# An antibody Fv against glycine cleavage system H protein 2

Target, bacterial glycine cleavage system H protein 2: MSNIPAELRFAESHEWARLEADGTVTVGISDHAQEALGDVVFVELPEIGKVFAAGDVAGVVESVKAASDIYSPVAGEVVEVNEALGDSPESLNSEPYSAWIFKVKPASAEADLAKLLDAAGYKGAIGE

Starting Fv: VH: QVQLVQSGAEVKKPGASVKVSCKASGYTFTSHNMHWVRQAPGQGLEWMGYIMPSRGRTKYNEKFRGKATMTSDTSASTAYMELSSLRSDDTAVYYCARAIQGTAYLPYWGQGTTVTVSS VL: DIVMTQSPSTLSASVGDRVTITCKASQDISNDLAWYQQKPGKAPKLLISDATSLQSGVPSRFSGSGSGTEFTLTISSLQPDDFATYFCQQALLLPTTFGQGTKLEIK

Predicted starting complex, target first:
Amino acid sequence: MSNIPAELRFAESHEWARLEADGTVTVGISDHAQEALGDVVFVELPEIGKVFAAGDVAGVVESVKAASDIYSPVAGEVVEVNEALGDSPESLNSEPYSAWIFKVKPASAEADLAKLLDAAGYKGAIGE
Amino acid sequence: QVQLVQSGAEVKKPGASVKVSCKASGYTFTSHNMHWVRQAPGQGLEWMGYIMPSRGRTKYNEKFRGKATMTSDTSASTAYMELSSLRSDDTAVYYCARAIQGTAYLPYWGQGTTVTVSS
Amino acid sequence: DIVMTQSPSTLSASVGDRVTITCKASQDISNDLAWYQQKPGKAPKLLISDATSLQSGVPSRFSGSGSGTEFTLTISSLQPDDFATYFCQQALLLPTTFGQGTKLEIK
């Protein structure tokens, strides 16, 4: 059974989003996503300053068997990226909810997060 | 409804090239990898590689590196595979197939394109 | 490359029979195995993923089992529509590789 933290919001494309105290939104991939991918070998990070609409392609995760786009779950500007994933992409496998990928300064955080799945909805979406 | 429609059968001479197309519909073309699989007459299935249409990024089975070139046209929702320097042992049915996201499982297949290489 | 070996190569059976097809991997592939059905002149059809998970629309008479290096596909009561060639696939590592096939024929 996949770990699904109750405080996070989830896209159907398996990104998680966390609203931070400073108003930024932190984005990563779920435990379910990392299990499906297998061993992650490469992560393509977004450029700082890039502005996304919700659902835009933000990056790529590549594993030993597949490559998948990472989508931004919220609209906003990229303010931070997790450079450690360049050296240690396997952190997405071992610590999917700590190994964040990028942070956005959102345009409408509350509205965009409200459109995402809560933990119970995501559990249903992945068939658990 | 996901649909993959491939170009028609081809008859080629040794040394020629062929470009097979695979037009996708019923999903967002850039959201999934497109794989190519061949099947020689009376033989099993052989994975050739995939393209990630959003990026144009490819991964080839080493056996087909230099033989196959995979491309895509996102505006036409179409993947392509070109085979170069054809030999008689390139005679096969070539399938495009869309994987389950994040995996190499192939739930959706084109109808196949028969390529026949003969003198 | 991971080699997938199926047995038997050909299997003769009658409608109503229970049949089992075996697939062996040359190394541990966990549960990253699929089964496909292919009829003459047609593309393969995905039946089972992750060794045991039935695809939508696949009849419940099909089941998969196994993990690691040995896997089975079982058809509990053969129907006329089930006479086809069956392939296993390892999906752990690229190049993803297929077994040589098992042709299931009417007896």

The site centres on target residues V60 to D69, strands joined by a loop carrying V64 and K65, with E44, H14 and helical A33, A36 and L37 nearby. VH meets the strands and VL the loop. Binder residues are always marked VH or VL and numbered sequentially along each chain. All structures and outcomes here are computed, with no experimental confirmation.

## The heavy-chain loops along the strands

The first mutant is VH Y50D/S54N/G102S. Originally, VH Y50 rests against A66 and hydrogen-bonds to the A67 backbone, VH S54 bonds to D69, and the VH G102 backbone bonds to S68. The combination is predicted to weaken binding. Asparagine keeps the D69 bond, and serine bonds to S68 while reaching A36 and L37, but aspartate makes no lasting contact. Losing the tyrosine is the likeliest cost, though it is not isolated.

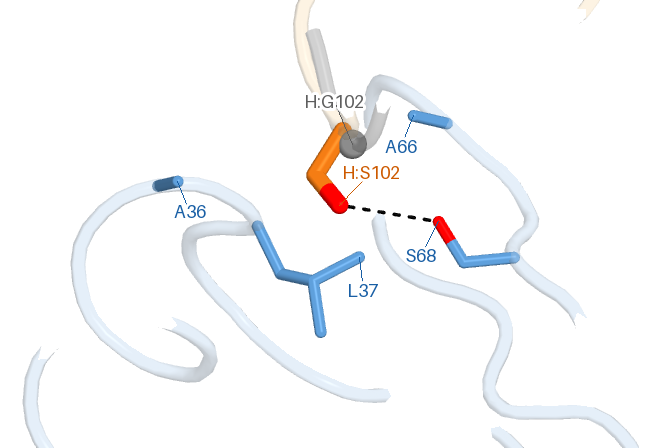
VH G102S beside A36, L37, A66 and S68, with the old side chain gray, the new one orange and target residues blue. The close-ups each come from a single predicted structure, whose polar contacts are dashed; the text counts only contacts that most of the models share.

VH Q101P replaces a CDR-H3 glutamine that only grazes S68, D69 and Y71. The modelled interaction gets much weaker, and the Fv has no reliable placement. Proline restricts the backbone and removes its amide hydrogen, so it may distort the loop.

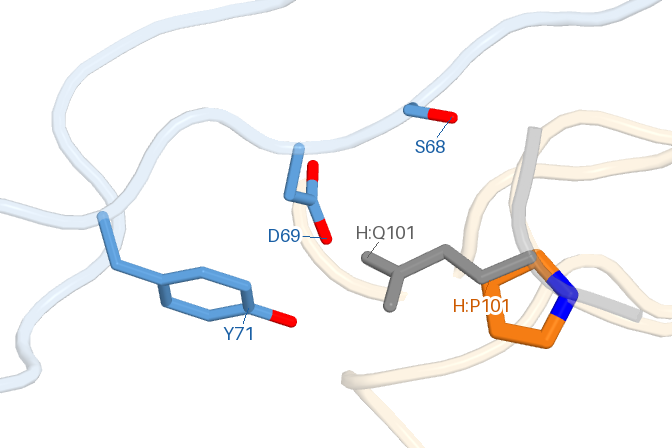
VH Q101P with target S68, D69 and Y71.

In CDR-H1, VH H32N changes a histidine with no stable target contact. Predicted affinity is essentially unchanged. Asparagine does not engage the target either, and the mutation is set aside.

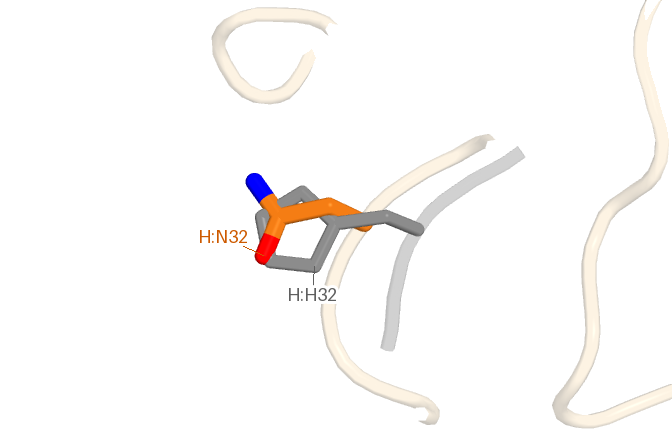
VH H32N, with no target residue close enough to draw.

Next door, VH N33D alters an asparagine that hydrogen-bonds to the A67 backbone. This is expected to reduce affinity sharply, and no dependable pose emerges. Aspartate has a similar shape but no side-chain donor, and its charge may be unwelcome near this acidic surface.

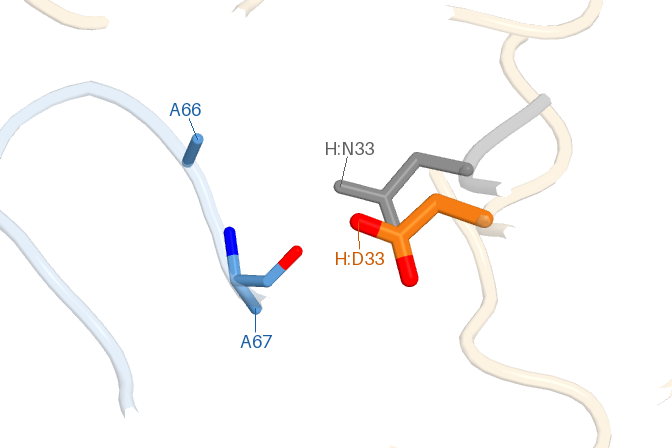
VH N33D with target A66 and A67.

VH R55Y exchanges a CDR-H2 arginine that forms salt bridges with E44 and D69 and lies against V60. Binding is predicted to weaken greatly. The pose becomes uncertain, plausibly because neutral tyrosine cannot balance those carboxylates.

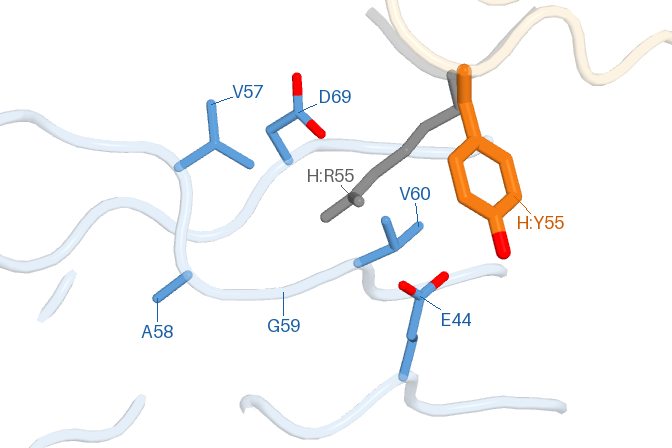
VH R55Y laid onto the earlier design's pose, near target E44, V57, V60 and D69.

The next mutant combines VH M52N/G102F with VL S53K. VH M52 covers V60, A67, S68 and D69, VH G102 has its backbone bond to S68, and VL S53 has no persistent contact. The modelled interaction gets weaker. Phenylalanine reaches H14, A33, A36, L37 and S68, while lysine finds no partner. Asparagine trades the methionine's packing for a D69 hydrogen bond, and VH R55 leaves V60. Uncovering that valine could be the cost, but this mutant cannot apportion blame.

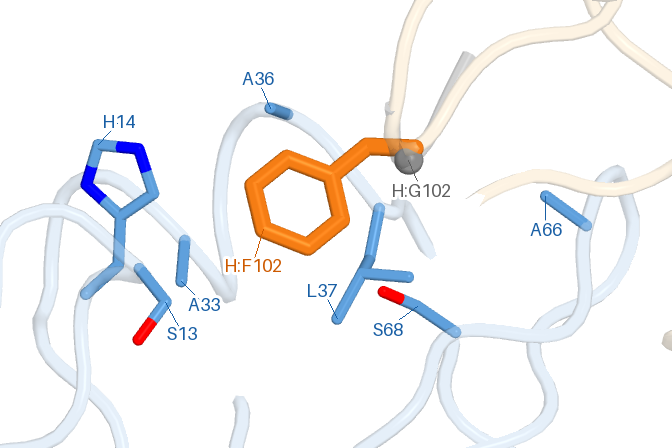
VH G102F among target H14, A33, A36, L37 and S68.

## Around target V64, V60 and L37

VL L94G removes a CDR-L3 side chain that leans on K65, at a position whose backbone hydrogen-bonds to that of V64. It is expected to reduce affinity severely. No trustworthy pose remains; glycine could in principle make the same bond, but may leave the loop too flexible to hold it.

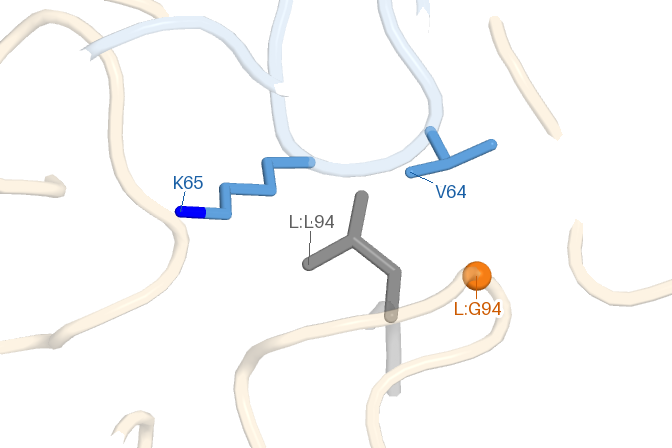
VL L94G with target V64 and K65.

Still on the starting design, VH M52L replaces the methionine lying across V60, A67, S68 and D69. The mutation is predicted to strengthen binding and is carried forward. Leucine touches the same residues, while VH R57 loses its salt bridge to E44, so the contacts do not explain the gain. Perhaps a less flexible hydrophobic side chain costs less to hold in place.

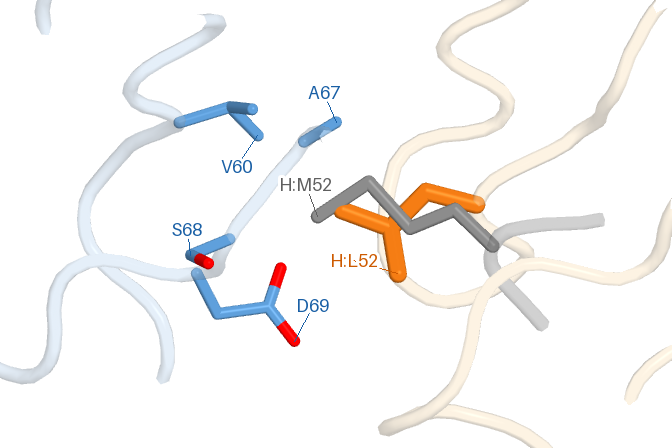
VH M52L against target V60, A67, S68 and D69.

VH G102F now comes alone, at a glycine that in this design just brushes K65 and A66. The modelled interaction gets stronger, making this the best design so far. The ring settles against H14, A33, A36, L37 and S68, probably burying nonpolar surface beyond glycine's reach. That suggests the earlier combination suffered from its other mutations.

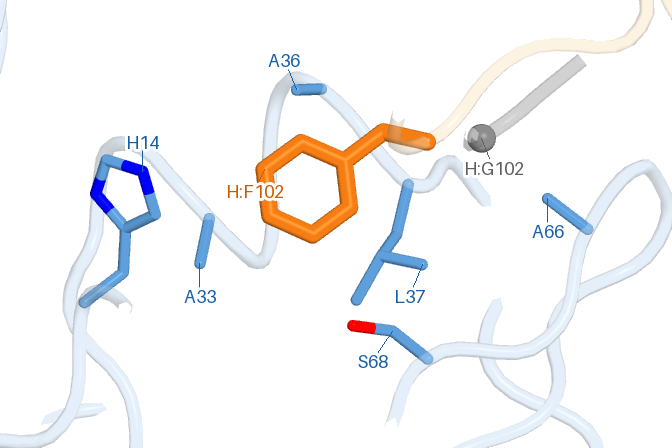
VH G102F with target H14, A33, A36, L37 and S68.

## The rim of the heavy-chain interface

With VH L52 and VH F102 in place, VH H32N is tried again, the histidine still lacking a steady partner. Expected affinity stays about level, and the mutation is not kept. Asparagine remains off the target; new contacts of VH R55 with V60 and VL D32 with K65 bring no evident net benefit.

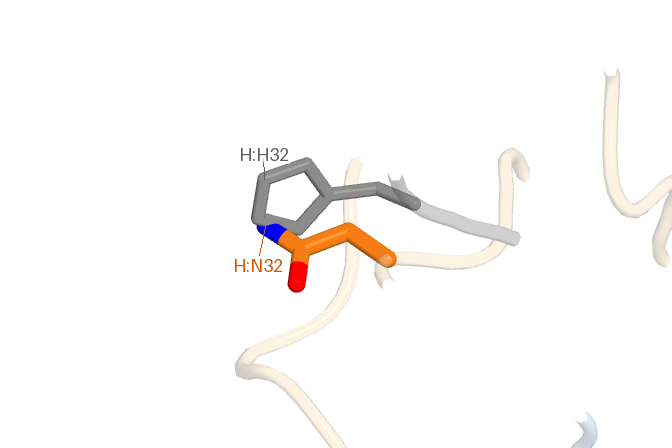
VH H32N, with no target residue within drawing distance.

VH T30V/S54R comes together with VL L94G. VH T30 skims D69, VH S54 hydrogen-bonds to it, and VL L94 touches V64 and K65 while bonding to the V64 backbone. This mutant is predicted to weaken binding substantially and cannot be placed with confidence. The glycine had that effect alone and may suffice here, so we learn little about the VH mutations.

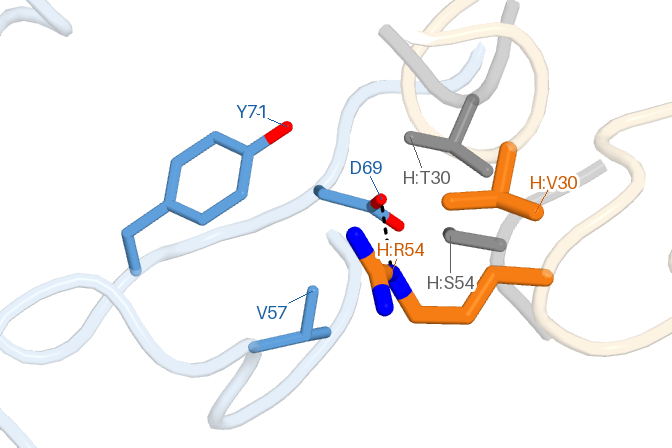
VH T30V/S54R near target V57, D69 and Y71.

VH A104L enlarges a CDR-H3 alanine that scarcely reaches K65. The change is expected to reduce affinity. Leucine does pack against K65, and VH R57 regains its E44 salt bridge, so the contacts offer no explanation. The extra bulk might crowd the lysine or neighbouring loops.

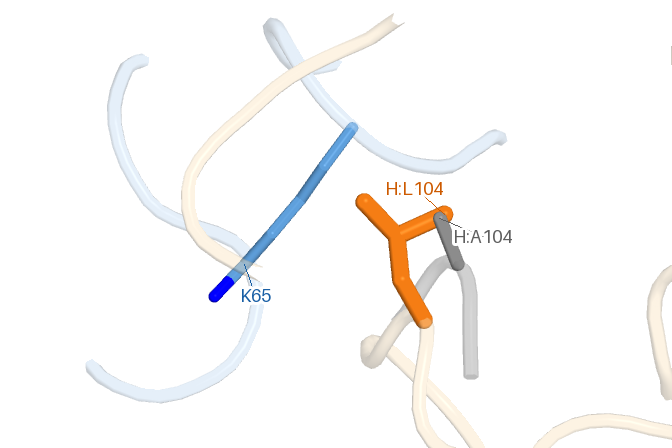
VH A104L beside target K65.

In VH T30N/H32N/Q101H, the outgoing threonine lightly touches D69, the histidine has no stable contact, and the glutamine grazes H14 and S68. Together they are expected to enhance affinity, and all three enter the best design so far. Neither asparagine holds the target, but VH H101 lies against S68 and hydrogen-bonds to the D69 backbone. VH F102 adds V61 packing and a backbone bond to S68, while VH R55 trades a bond to the V57 backbone for packing on E44. CDR-H3 seems better seated, though no single mutation can take the credit.

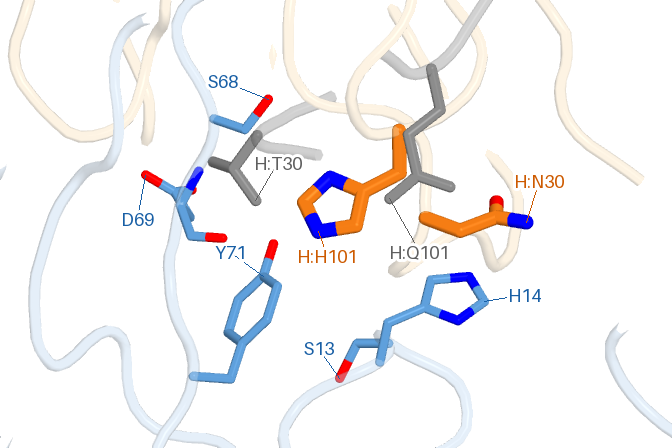
VH T30N/Q101H with target H14, S68, D69 and Y71.

## The target segment from V64 to D69

VL L94D puts a carboxylate in place of the leucine that touches K65 and shares a backbone bond with V64. The modelled interaction hardly changes, and leucine stays. The backbone bond survives, although K65 packing goes, as do contacts of VH R57 with F42, VH H101 with S68 and VH F102 with A36. The main chain apparently matters more here than the side chain.

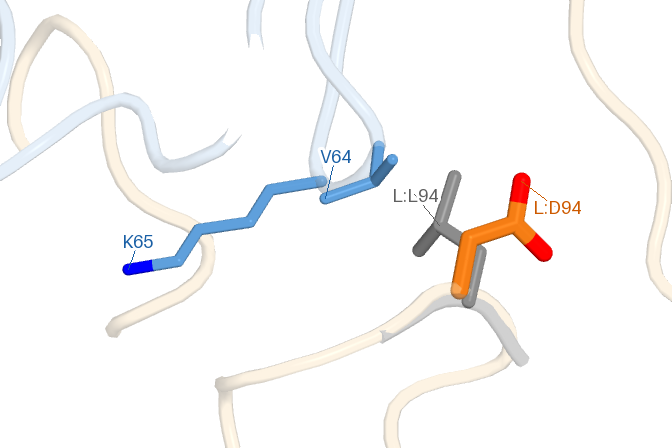
VL L94D with target V64 and K65.

VH H101Y puts a larger ring where histidine meets S68 and the D69 backbone. Binding is predicted to weaken markedly. Tyrosine keeps those contacts and adds H14 packing and an S68 hydrogen bond. However, VH F102 loses V61 and its backbone bond to S68, and the VL A91 backbone loses its bond to K65. Tyrosine probably makes room for itself at its neighbours' expense.

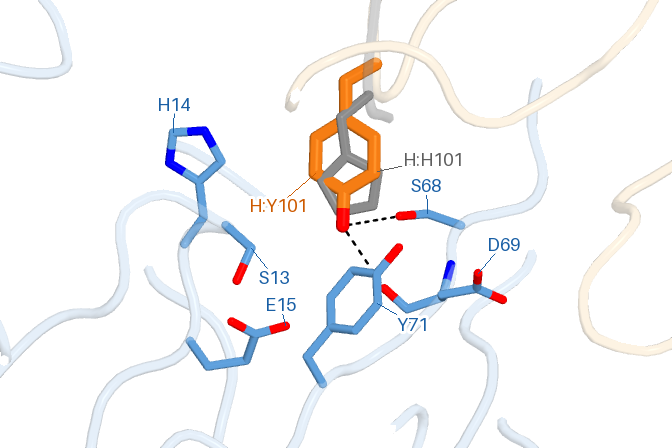
VH H101Y among target H14, S68, D69 and Y71.

VH N32H restores the original histidine where asparagine has no lasting target contact. The modelled interaction gets weaker. Histidine also stays off the target, but packing is lost between VH R55 and E44, VH H101 and S68, and VH F102 and V61, despite added hydrogen bonds to V57 and S68. Since the two residues were interchangeable earlier, asparagine probably helps indirectly, and only alongside VH H101 or VH N30.

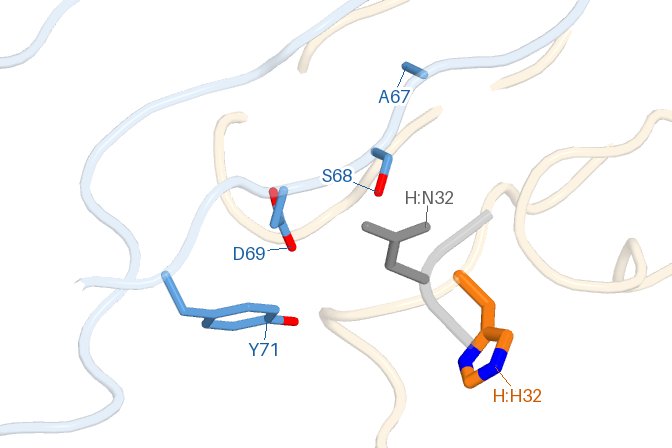
VH N32H with target A67, S68, D69 and Y71.

VL L94W brings an indole to the leucine position, with its K65 packing and V64 backbone bond. Predicted binding is about the same, and the mutation is not adopted. Tryptophan keeps that bond, adds one to the S63 backbone and covers V64, K65 and A66. VH Y50 and VH L52 gain contacts with E62, and VH S54 with V57. Meanwhile VH N33 and VH Y50 lose their A67 bonds and the tyrosine leaves A66, so gains and losses may cancel.

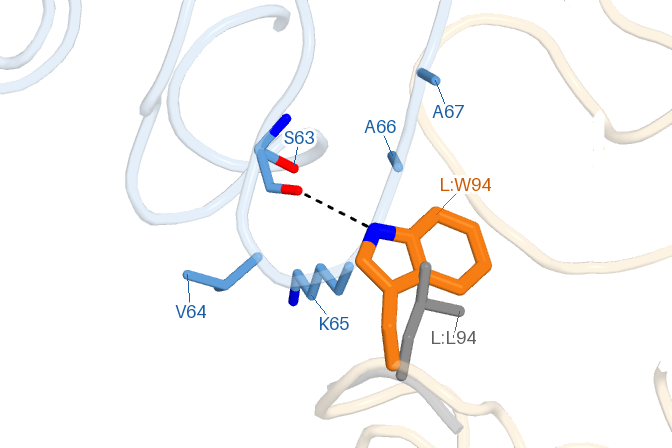
VL L94W alongside target S63, V64, K65, A66 and A67.

## What the site asks of a binder

The best design overall carries VH T30N/H32N/M52L/Q101H/G102F. Its interface is confidently modelled, and it is predicted to bind far more strongly than the start.

Final Fv: VH: QVQLVQSGAEVKKPGASVKVSCKASGYTFNSNNMHWVRQAPGQGLEWMGYILPSRGRTKYNEKFRGKATMTSDTSASTAYMELSSLRSDDTAVYYCARAIHFTAYLPYWGQGTTVTVSS VL: DIVMTQSPSTLSASVGDRVTITCKASQDISNDLAWYQQKPGKAPKLLISDATSLQSGVPSRFSGSGSGTEFTLTISSLQPDDFATYFCQQALLLPTTFGQGTKLEIK

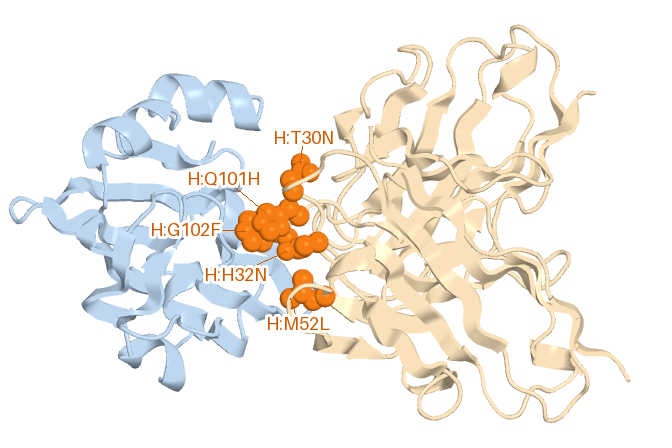
The final complex, target pale blue and binder pale orange, with side chains that differ from the start as orange spheres.

The predictions favor hydrophobic cover in two places: leucine at VH 52 over V60 and A67, and phenylalanine at VH 102 against H14 and the helix. Along the strand they favor hydrogen bonds to the target backbone, from VH N33 and VH Y50 to A67 and from VH H101 to D69, with VH N32 in apparent support. Charges are complementary, with VH R55 and VH R57 at E44, VH R57 at E62 and VL D32 at K65, although of these only VH R55 is probed by mutation. VL 94 holds V64 through its backbone and accepts leucine, aspartate or tryptophan.

The predictions argue against glycine at VL 94, proline or tyrosine at VH 101, aspartate at VH 33, tyrosine at VH 55 and leucine at VH 104. Extra contacts alone do not ensure stronger predicted binding, so judge a larger side chain also by what happens to its neighbours.